The binder covers a largely hydrophobic surface of the putative eukaryotic 40S ribosomal protein S15a, where a helix, several strands and the neighbouring loops present aromatic and aliphatic side chains.

Target sequence: MTMMSVLANALRCIAGAERRGKRQVLIRPSSKVVVKFLQVMQKHGYIGEFEIVDDHRAGKIVVNLNGRLNKCGAICPRFDCTARDFEKWVKNILPSRQFGFVVLTTSLGIMDHEEARARNTGGKVLGFFY

Starting binder sequence: PSLAERIVAMFEGASRNDRLLILIILFFMVDRFSDEEKRFMRRNFERLVEESGGSKILKMMINQLFQ

In silico complex, binder last:
């Protein structure tokens, strides 16, 4: 079982709860990849605080929603991406529009494409949010 | 040409890696297209991927994007 199915389910639940206007969502299980992804989303203000709850199993995460998240999802096939190449195409397609973030898993950790560019690192795409 | 037509043209001329990047960008904006525009893009992306060897990764992303 790849971590992508756990991440995909978690992000689907978060996006669904946000669409329904919920203030909170409970997701399970708690995994390092999911927690790191949520940290990136929280850093940019797309979700509120979240808390990891020890249920003596795989854990749960309670995520507070603030209405800023439009969509999020995992991108199932992991493939290599450089932040510089991604930004080149963004300018060609979306030159004047604010867009969200691509989340990468890199040798330096899980981070968004802006941080990856700043650290001059590349990685595999995990998903997106906006 | 419409934005959808321009994106298909960019995809047609792009390398496999650049096609992946174009599809990633479309995740941020696909909901802004009409159903007809989505069908147009999907048909053309699927055709172009098949013509260039049928990459499994590209096919999977197209399916995710247009679900």
């Amino acid at each position: 079982m790849t971590m992508m199915s756990v991440l995909a389910n978690a992000l689907r639940c978060i996006a669904g709860a946000e669409r329904r206007g919920k203030r909170q969502v409970l997701i399970r299980p708690s995994s390092k990849v999911v927690v790191k992804f949520l940290q990136v989303m929280q850093k940019h203000g797309y979700i509120g605080e979240f808390e990891i709850v020890d249920d003596h199993r795989a854990g749960k995460i309670v995520v507070n929603l603030n209405g800023r998240l439009n969509k999020c999802g995992a991108i199932c096939p992991r493939f290599d991406c450089t932040a510089r190449d991604f930004e080149k195409w963004v300018k060609n397609i979306l030159p004047s529009r604010q867009f969200g973030f691509v989340v990468l898993t890199t040798s330096l950790g899980i981070m968004d494409h802006e941080e990856a560019r700043a650290r001059n690192t590349g990685g595999k795409v995990l998903g997106f949010f906006y | 040409p419409s934005l959808a037509e321009r994106i298909v043209a960019m995809f047609e001329g792009a390398s496999r890696n650049d096609r992946l990047l174009i599809l990633i960008i479309l995740f941020f904006m696909v909901d802004r297209f009409s159903d007809e525009e989505k069908r147009f893009m999907r048909r053309n992306f699927e055709r172009l991927v098949e013509e260039s060897g049928g990459s499994k990764i590209l096919k999977m992303m197209i399916n995710q994007l247009f679900q």

The binder is a helical miniprotein of 67 residues. Its second helix lies across the target's Phe79, Phe86, Trp89 and Ile93 and reaches the strand bearing Phe128 and Tyr130. Its first helix meets the target's Trp89 and Ile93, while its fourth lies beside the target loop around Pro77. All structures and outcomes here are computed predictions, not measurements. Each mutant is built on, and compared with, the best sequence so far, called the working design.

## Mutant 1: position 20

Phenylalanine goes in place of Leu20, a second-helix residue that rests against the target's Phe79. With this swap, predicted affinity stays about where it is. The new ring also meets Phe79, while the binder's Met61 loses its contact there. The larger side chain appears to bring no net benefit, and leucine stays.

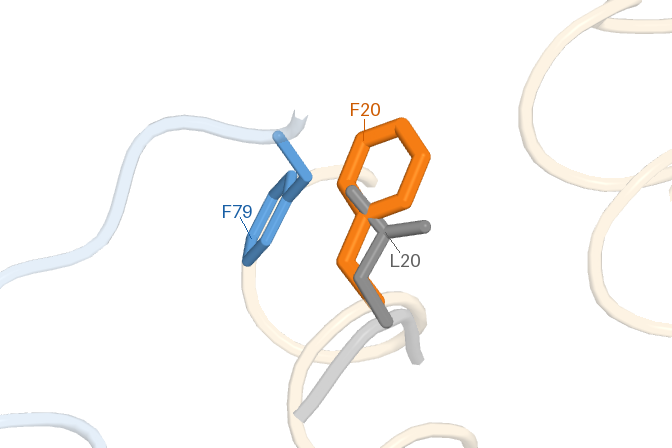
Phenylalanine in place of Leu20 beside target Phe79, with the old side chain gray, the new one orange and the target's residues blue. These views use one predicted model apiece and draw its polar contacts as dashes; a bond that most other predictions lack is treated as absent in the text.

## Mutant 2: position 22

Histidine goes in place of Ile22, which lies against Trp89 and Ile93 on the target's helix. The predicted consequence is greatly weakened binding. No reliable bound arrangement emerges, so the new contacts are unknown. A polar ring is probably a poor substitute for hydrocarbon on this greasy patch.

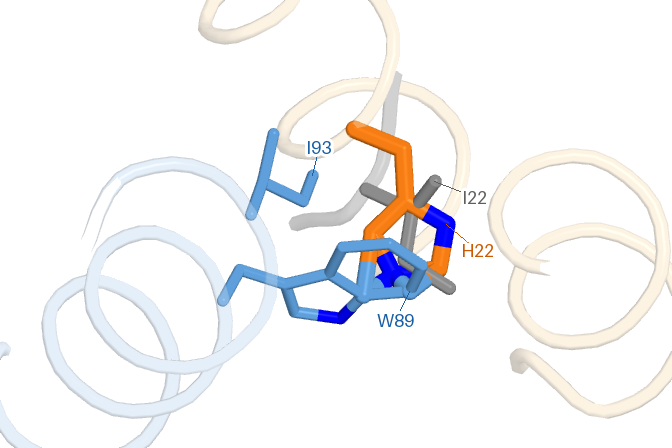
Histidine in place of Ile22, with target Trp89 and Ile93.

## Mutant 3: position 25

Valine goes in place of Ile25, which sits midway along the second helix among the target's Phe86, Trp89, Val90, Ile93 and Leu94. This swap is predicted to favor binding. Valine reaches the same residues, so the contacts alone do not explain the gain; being a carbon smaller, it may fit more comfortably. Val25 enters the working design.

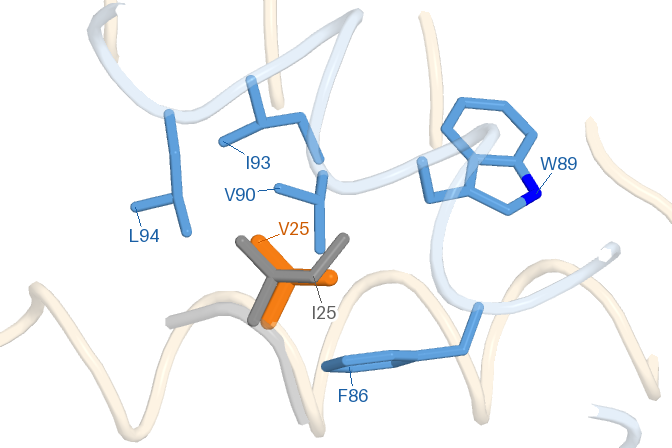
Valine in place of Ile25, with target Phe86, Trp89, Val90, Ile93 and Leu94.

## Mutant 4: positions 7 and 61

Tryptophan in place of Ile7 is paired with glutamate in place of Met61. From the first helix, Ile7 contacts the target's Ile93; from the fourth, Met61 grazes the target's Ile75, Cys76 and Pro77. The mutant is expected to lose much of its affinity. It cannot be placed on the target with confidence. Added bulk, a charge beside a nonpolar loop, or both could be responsible, and neither swap is kept.

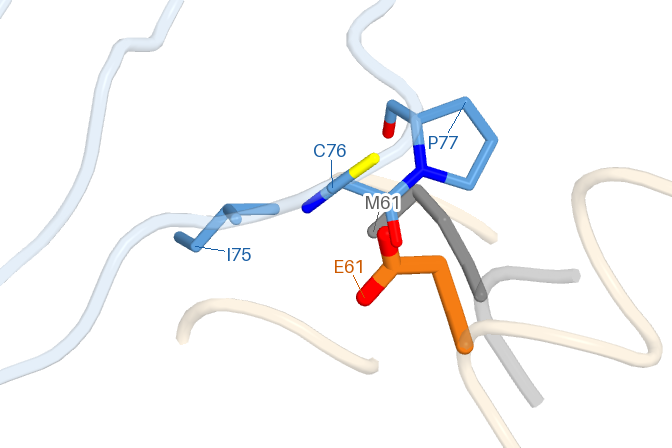
Glutamate in place of Met61, with target Ile75, Cys76 and Pro77.

## Mutant 5: positions 7 and 29

Tryptophan in place of Ile7 now accompanies lysine in place of Met29. Both old residues touch the target's Ile93, and Met29 also meets its Leu94. Modelled binding is severely impaired, and the complex has no dependable structure. Burying lysine's charge could be costly, but the tryptophan shared with the previous mutant might account for both results.

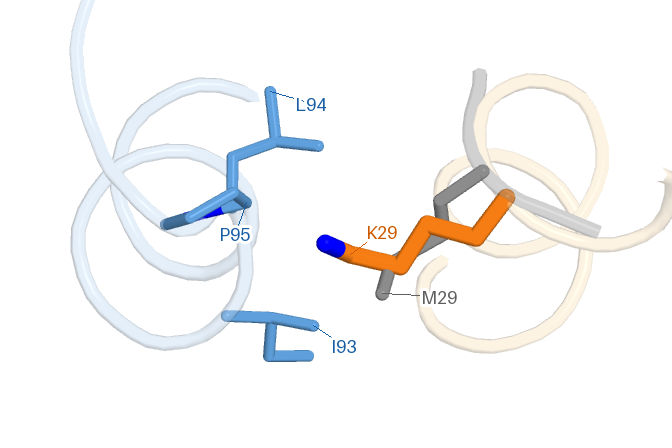
Lysine in place of Met29, with target Ile93, Leu94 and Pro95.

## Mutant 6: position 64

Phenylalanine goes in place of Gln64, a fourth-helix residue that hydrogen-bonds to the target's backbone at Ala74 and Cys76. In the prediction, this hurts binding badly. The ring only brushes Ala74, and the binder's Phe27 leaves target Ile75 while gaining a backbone hydrogen bond to target Tyr130. The likely cause is that phenylalanine has no polar group to replace the glutamine amide.

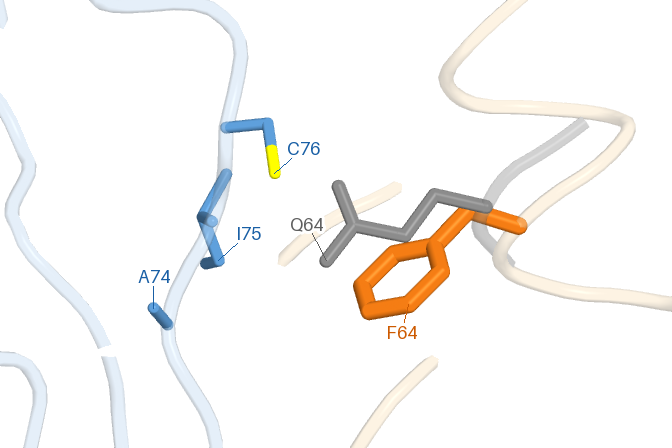
Phenylalanine in place of Gln64, with target Ala74, Ile75 and Cys76.

## Mutant 7: positions 3 and 21

Valine goes in place of Leu3, which skims the target's Ile93, and phenylalanine in place of Leu21, which contacts the target's Asp85, Phe86 and Trp89. With both swaps, affinity is expected to decrease. Val3 makes no lasting contact, whereas Phe21 keeps leucine's partners and adds target Cys81. These contacts offer no clear explanation, and the two effects cannot be separated.

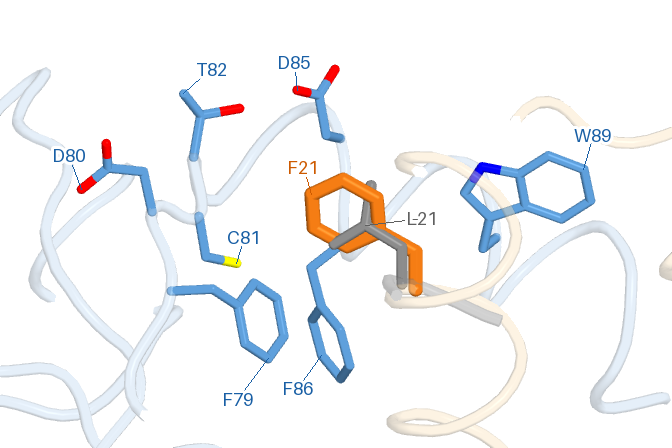
Phenylalanine in place of Leu21, with target residues including Cys81, Asp85, Phe86 and Trp89.

## Mutant 8: positions 18 and 28

Phenylalanine goes in place of Asp18, and tryptophan in place of Phe28. Asp18 leans on and hydrogen-bonds to the target's Trp89; Phe28 occupies a target pocket lined by Phe86, Phe99 through Val102, Phe128 and Tyr130. The computed consequence is far weaker binding, with no trustworthy placement of the binder. Either losing the hydrogen bond or overfilling the pocket could explain it.

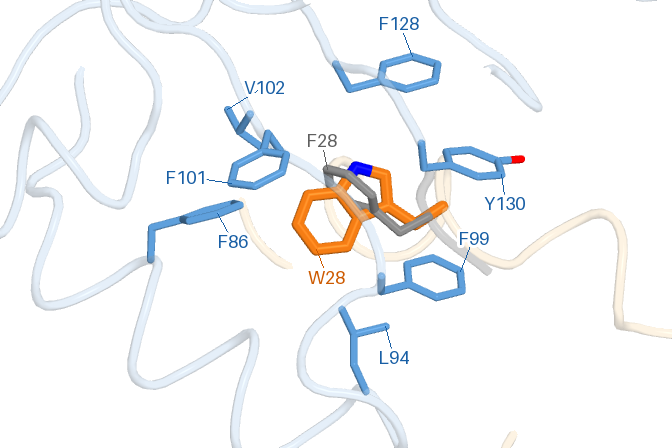
Tryptophan in place of Phe28, with target residues including Phe86, Phe101, Phe128 and Tyr130.

## Mutant 9: position 64

Lysine goes in place of Gln64, the link to the target's backbone at Ala74 and Cys76. The swap strongly disfavors predicted binding. Lysine keeps the bond to Ala74 alone. Elsewhere, binder Ile24 and Phe27 lose target Phe86 and Ile75 respectively, although binder Met10 gains target Asn92 and the Phe27 backbone bonds to target Tyr130. An amide both donates and accepts hydrogen bonds, so lysine, which only donates, is probably an incomplete replacement.

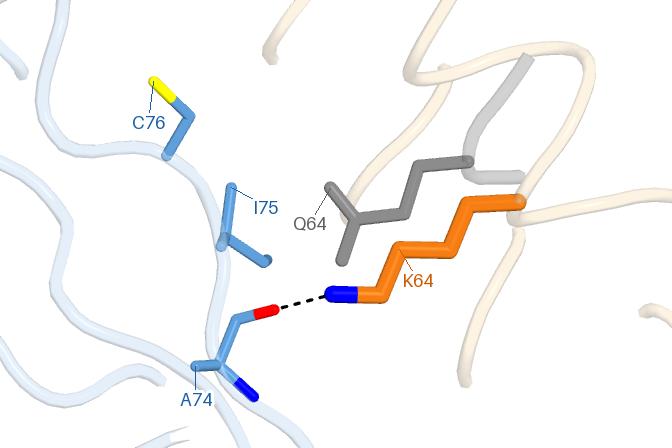
Lysine in place of Gln64, with target Ala74, Ile75 and Cys76.

## Mutant 10: position 28

Tyrosine goes in place of Phe28, whose ring reaches in among the target's Phe86, Val102, Phe128 and their neighbours. This mutant is predicted to lose a great deal of affinity, and its bound structure is uncertain. The only addition is a hydroxyl, which suggests that the pocket has no room or bonding partner for it beyond the ring's tip.

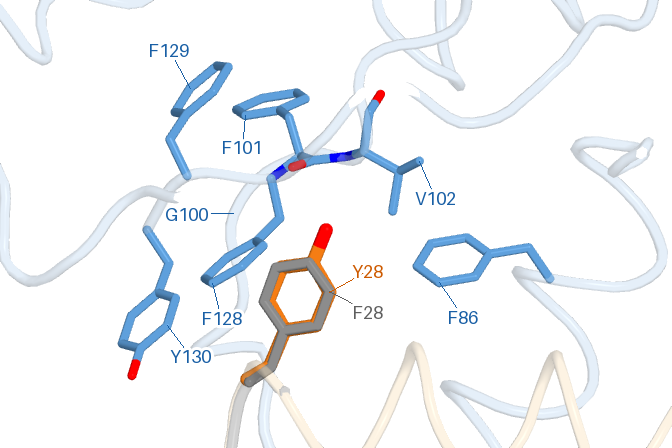
Tyrosine in place of Phe28, with target residues including Phe86, Val102, Phe128 and Tyr130.

## Mutant 11: position 64

Isoleucine in place of Gln64 sets a branched hydrocarbon where the amide meets the backbone of target Ala74 and Cys76. Computed binding is greatly impaired, and no convincing complex forms. Taken with phenylalanine and lysine, this points to a need for glutamine's particular hydrogen bonds. The working design still carries Val25 as its only change.

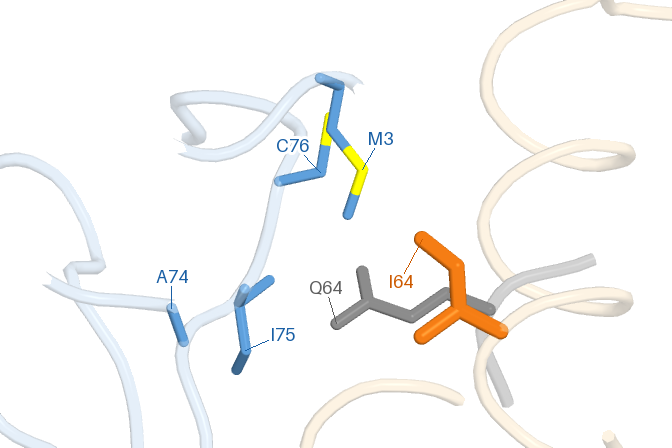
Isoleucine in place of Gln64, with target Met3, Ala74, Ile75 and Cys76.

## Mutant 12: position 57

Aspartate goes in place of Ile57, which rests on the target's Pro77 from the beginning of the fourth helix. As modelled, the swap helps binding. Aspartate still touches Pro77, and the binder's Met60 gains a contact with target Cys76. A shorter side chain may let the helix settle closer to the loop, though the contacts reveal no role for the charge. Asp57 is carried forward.

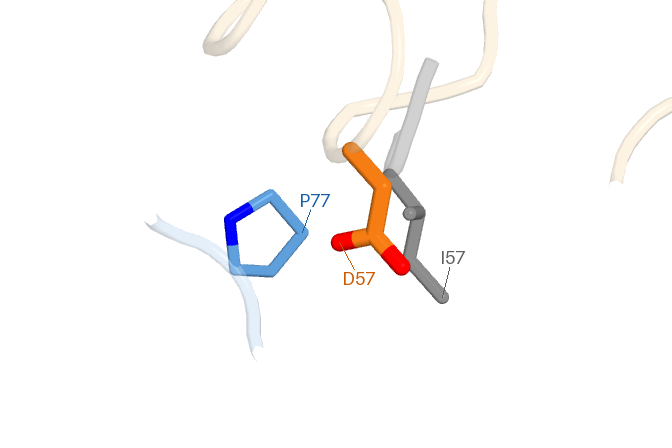
Aspartate in place of Ile57, with target Pro77.

## Mutant 13: position 3

Isoleucine goes in place of Leu3, which has only a glancing contact with the target's Ile93. After this swap, affinity is expected to hold roughly steady. Ile3 has no consistent partner on the target, suggesting that this peripheral contact matters little. The working design keeps leucine.

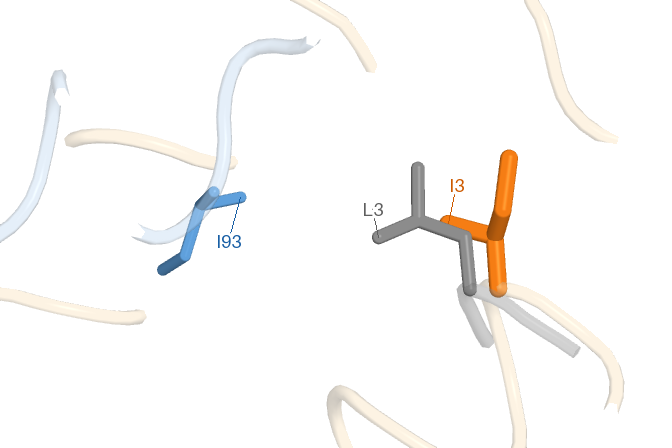
Isoleucine in place of Leu3, with target Ile93.

## Mutant 14: position 60

Leucine goes in place of Met60, which now lies against the target's Cys76 and Pro77. The predicted consequence is essentially preserved binding. Leucine merely grazes Pro77, so close packing here seems dispensable, which also casts doubt on the Cys76 contact as the source of Asp57's benefit. Methionine stays.

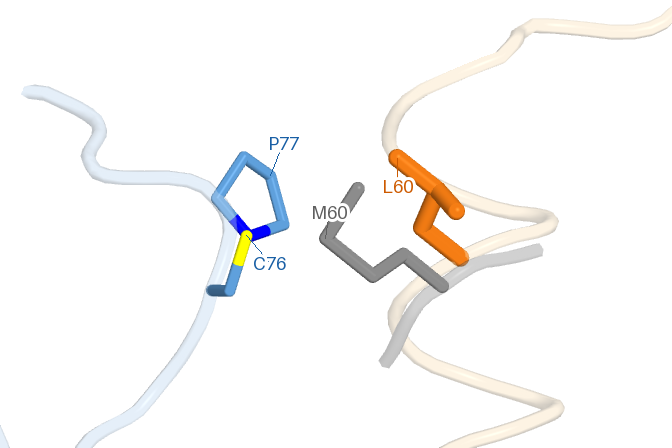
Leucine in place of Met60, with target Cys76 and Pro77.

## Mutant 15: positions 24 and 29

Leucine goes in place of Ile24, and isoleucine in place of Met29, both on the second helix. Ile24 touches the target's Ile75, Phe79, Phe86 and Val125, while Met29 touches its Ile93 and Leu94. Together the swaps are predicted to favor binding strongly.

Leu24 retains the old partners and also reaches target Val102. Ile29 holds only Leu94, and the binder's Leu21 loses target Phe86. Leucine branches farther from the backbone than isoleucine and may fill its hollow better, but neither swap is tested alone, so the credit belongs to the pair. Both join the working design.

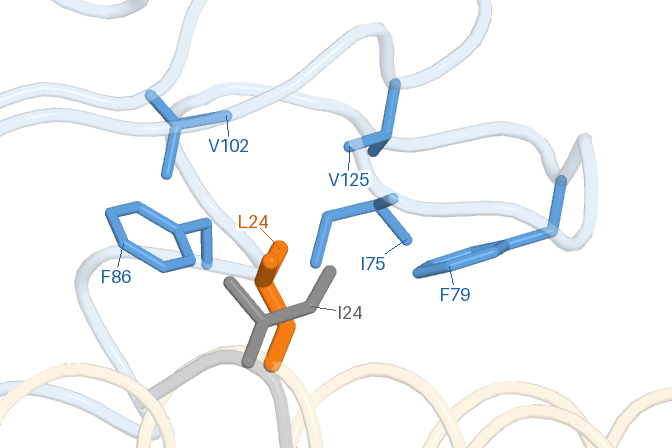
Leucine in place of Ile24, with target Ile75, Phe79, Phe86, Val102 and Val125.

## Mutant 16: positions 21 and 22

Tryptophan goes in place of Leu21, and methionine in place of Ile22. Leu21 now meets the target's Phe79, Cys81, Asp85 and Trp89, and Ile22 meets its Trp89 and Ile93. The mutant is expected to lose affinity. Both positions keep their partners, and Trp21 adds a hydrogen bond to the backbone of target Asp80, but binder Met10 loses target Asn92. A large ring at 21 may fit awkwardly, although here, as in mutant 7, a second swap clouds the inference.

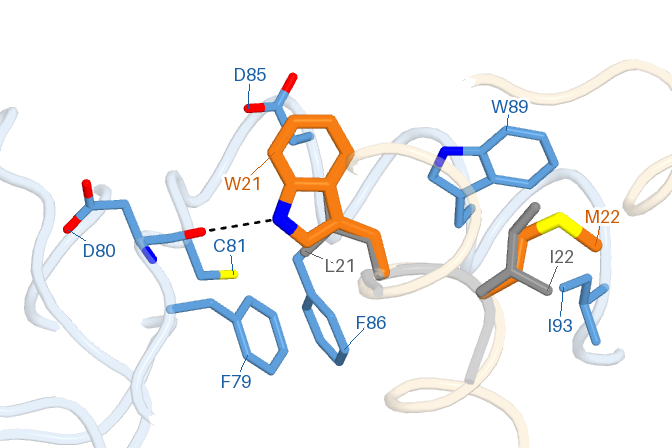
Tryptophan in place of Leu21 and methionine in place of Ile22, with target residues including Phe79, Asp80, Trp89 and Ile93.

## Mutant 17: position 28

Glutamine goes in place of Phe28, which contacts the target's Phe86, Leu94, Phe99 through Val102, Phe128 and Tyr130. Predicted binding is about the same. Glutamine touches just Phe99 and Tyr130, with a backbone hydrogen bond to the latter, and binder Gln64 gains target Ile75. These additions may offset the lost packing of the ring. Phenylalanine remains in the working design.

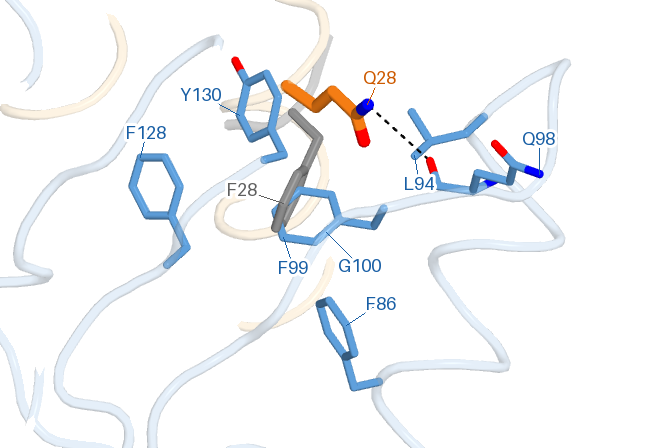
Glutamine in place of Phe28, with target residues including Phe86, Phe99, Phe128 and Tyr130.

## Mutant 18: position 60

Leucine in place of Met60 returns, now alongside Leu24 and Ile29; the methionine still rests on target Cys76 and Pro77. In the prediction, the swap neither helps nor hurts binding appreciably. Leucine makes only faint contact with both residues, again suggesting a tolerant position. It is not adopted.

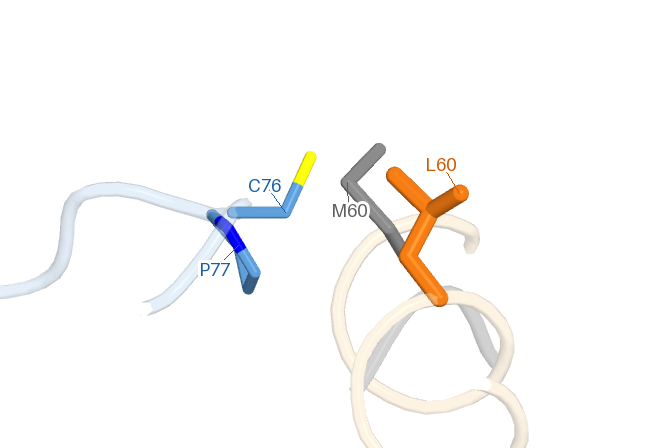
Leucine in place of Met60, beside target Cys76 and Pro77.

## Mutant 19: position 28

Valine goes in place of Phe28, in the target pocket that includes Phe86, Val102 and Phe128. With this swap, predicted affinity decreases. Valine reaches only the target's Phe99, Gly100 and Tyr130. Binder Asp31 gains a hydrogen bond to target Tyr130, and binder Arg32 one to the backbone of target Gln98, but binder Ile22, Leu24 and Val25 lose target Ile93, Ile75 and Leu94 respectively. Unlike the longer, flexible glutamine, valine may unsettle packing along the helix. It is not kept.

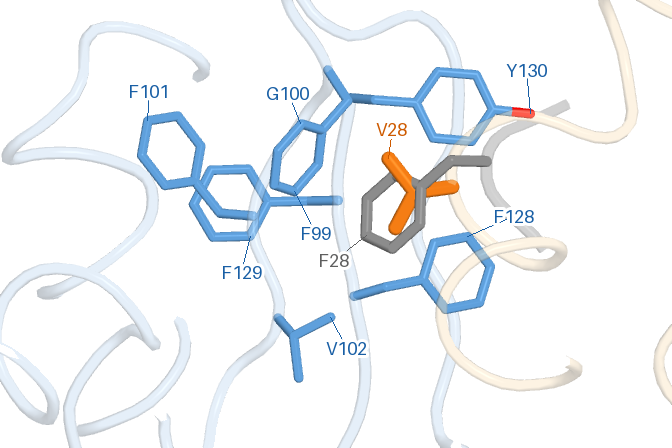
Valine in place of Phe28, with target residues including Phe99, Gly100, Phe128 and Tyr130.

## What the target wants from a binder

The best design overall is mutant 15, which carries Leu24, Val25, Ile29 and Asp57. Its interface is modelled with confidence, and its predicted binding is far better than that of the starting sequence.

Final binder sequence: PSLAERIVAMFEGASRNDRLLILLVLFFIVDRFSDEEKRFMRRNFERLVEESGGSKDLKMMINQLFQ

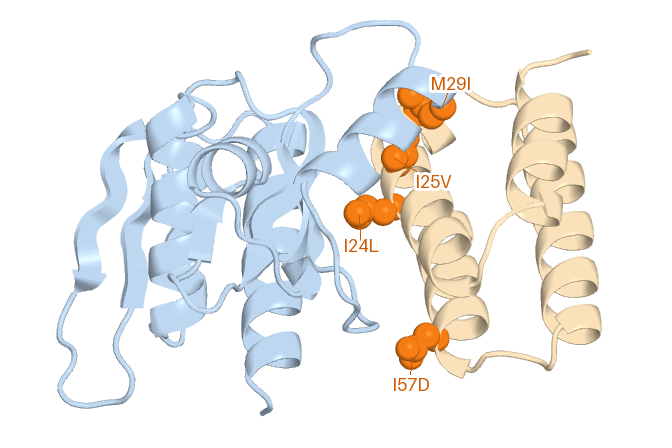
The whole final complex, with the target pale blue, the binder pale orange and the side chains that differ from the start as orange spheres.

The predictions favor a second helix with closely fitted aliphatic side chains: isoleucine at binder position 22 against target Trp89 and Ile93, valine at 25 against the same target helix, and leucine at 24 paired with isoleucine at 29. Histidine at 22 is best avoided. Leucine is the safer choice at 21, although aromatic rings there are tested only alongside other swaps. Binder position 28 accepts phenylalanine or glutamine, whereas valine is disfavored and tyrosine strongly so.

On the fourth helix, the predictions favor glutamine at 64, bonding to the target's backbone at Ala74 and Cys76, far above phenylalanine, lysine or isoleucine. They also prefer aspartate to isoleucine at 57. Binder positions 3, 20 and 60 tolerate the hydrophobic swaps tried singly. The final design also retains Asp18's hydrogen bond to target Trp89 and Asp31's salt bridge to target Lys71, neither tested in isolation. Tryptophan at binder position 7 or 28, phenylalanine at 18, lysine at 29 and glutamate at 61 all call for caution, since each appears only in double mutants predicted to bind far more weakly.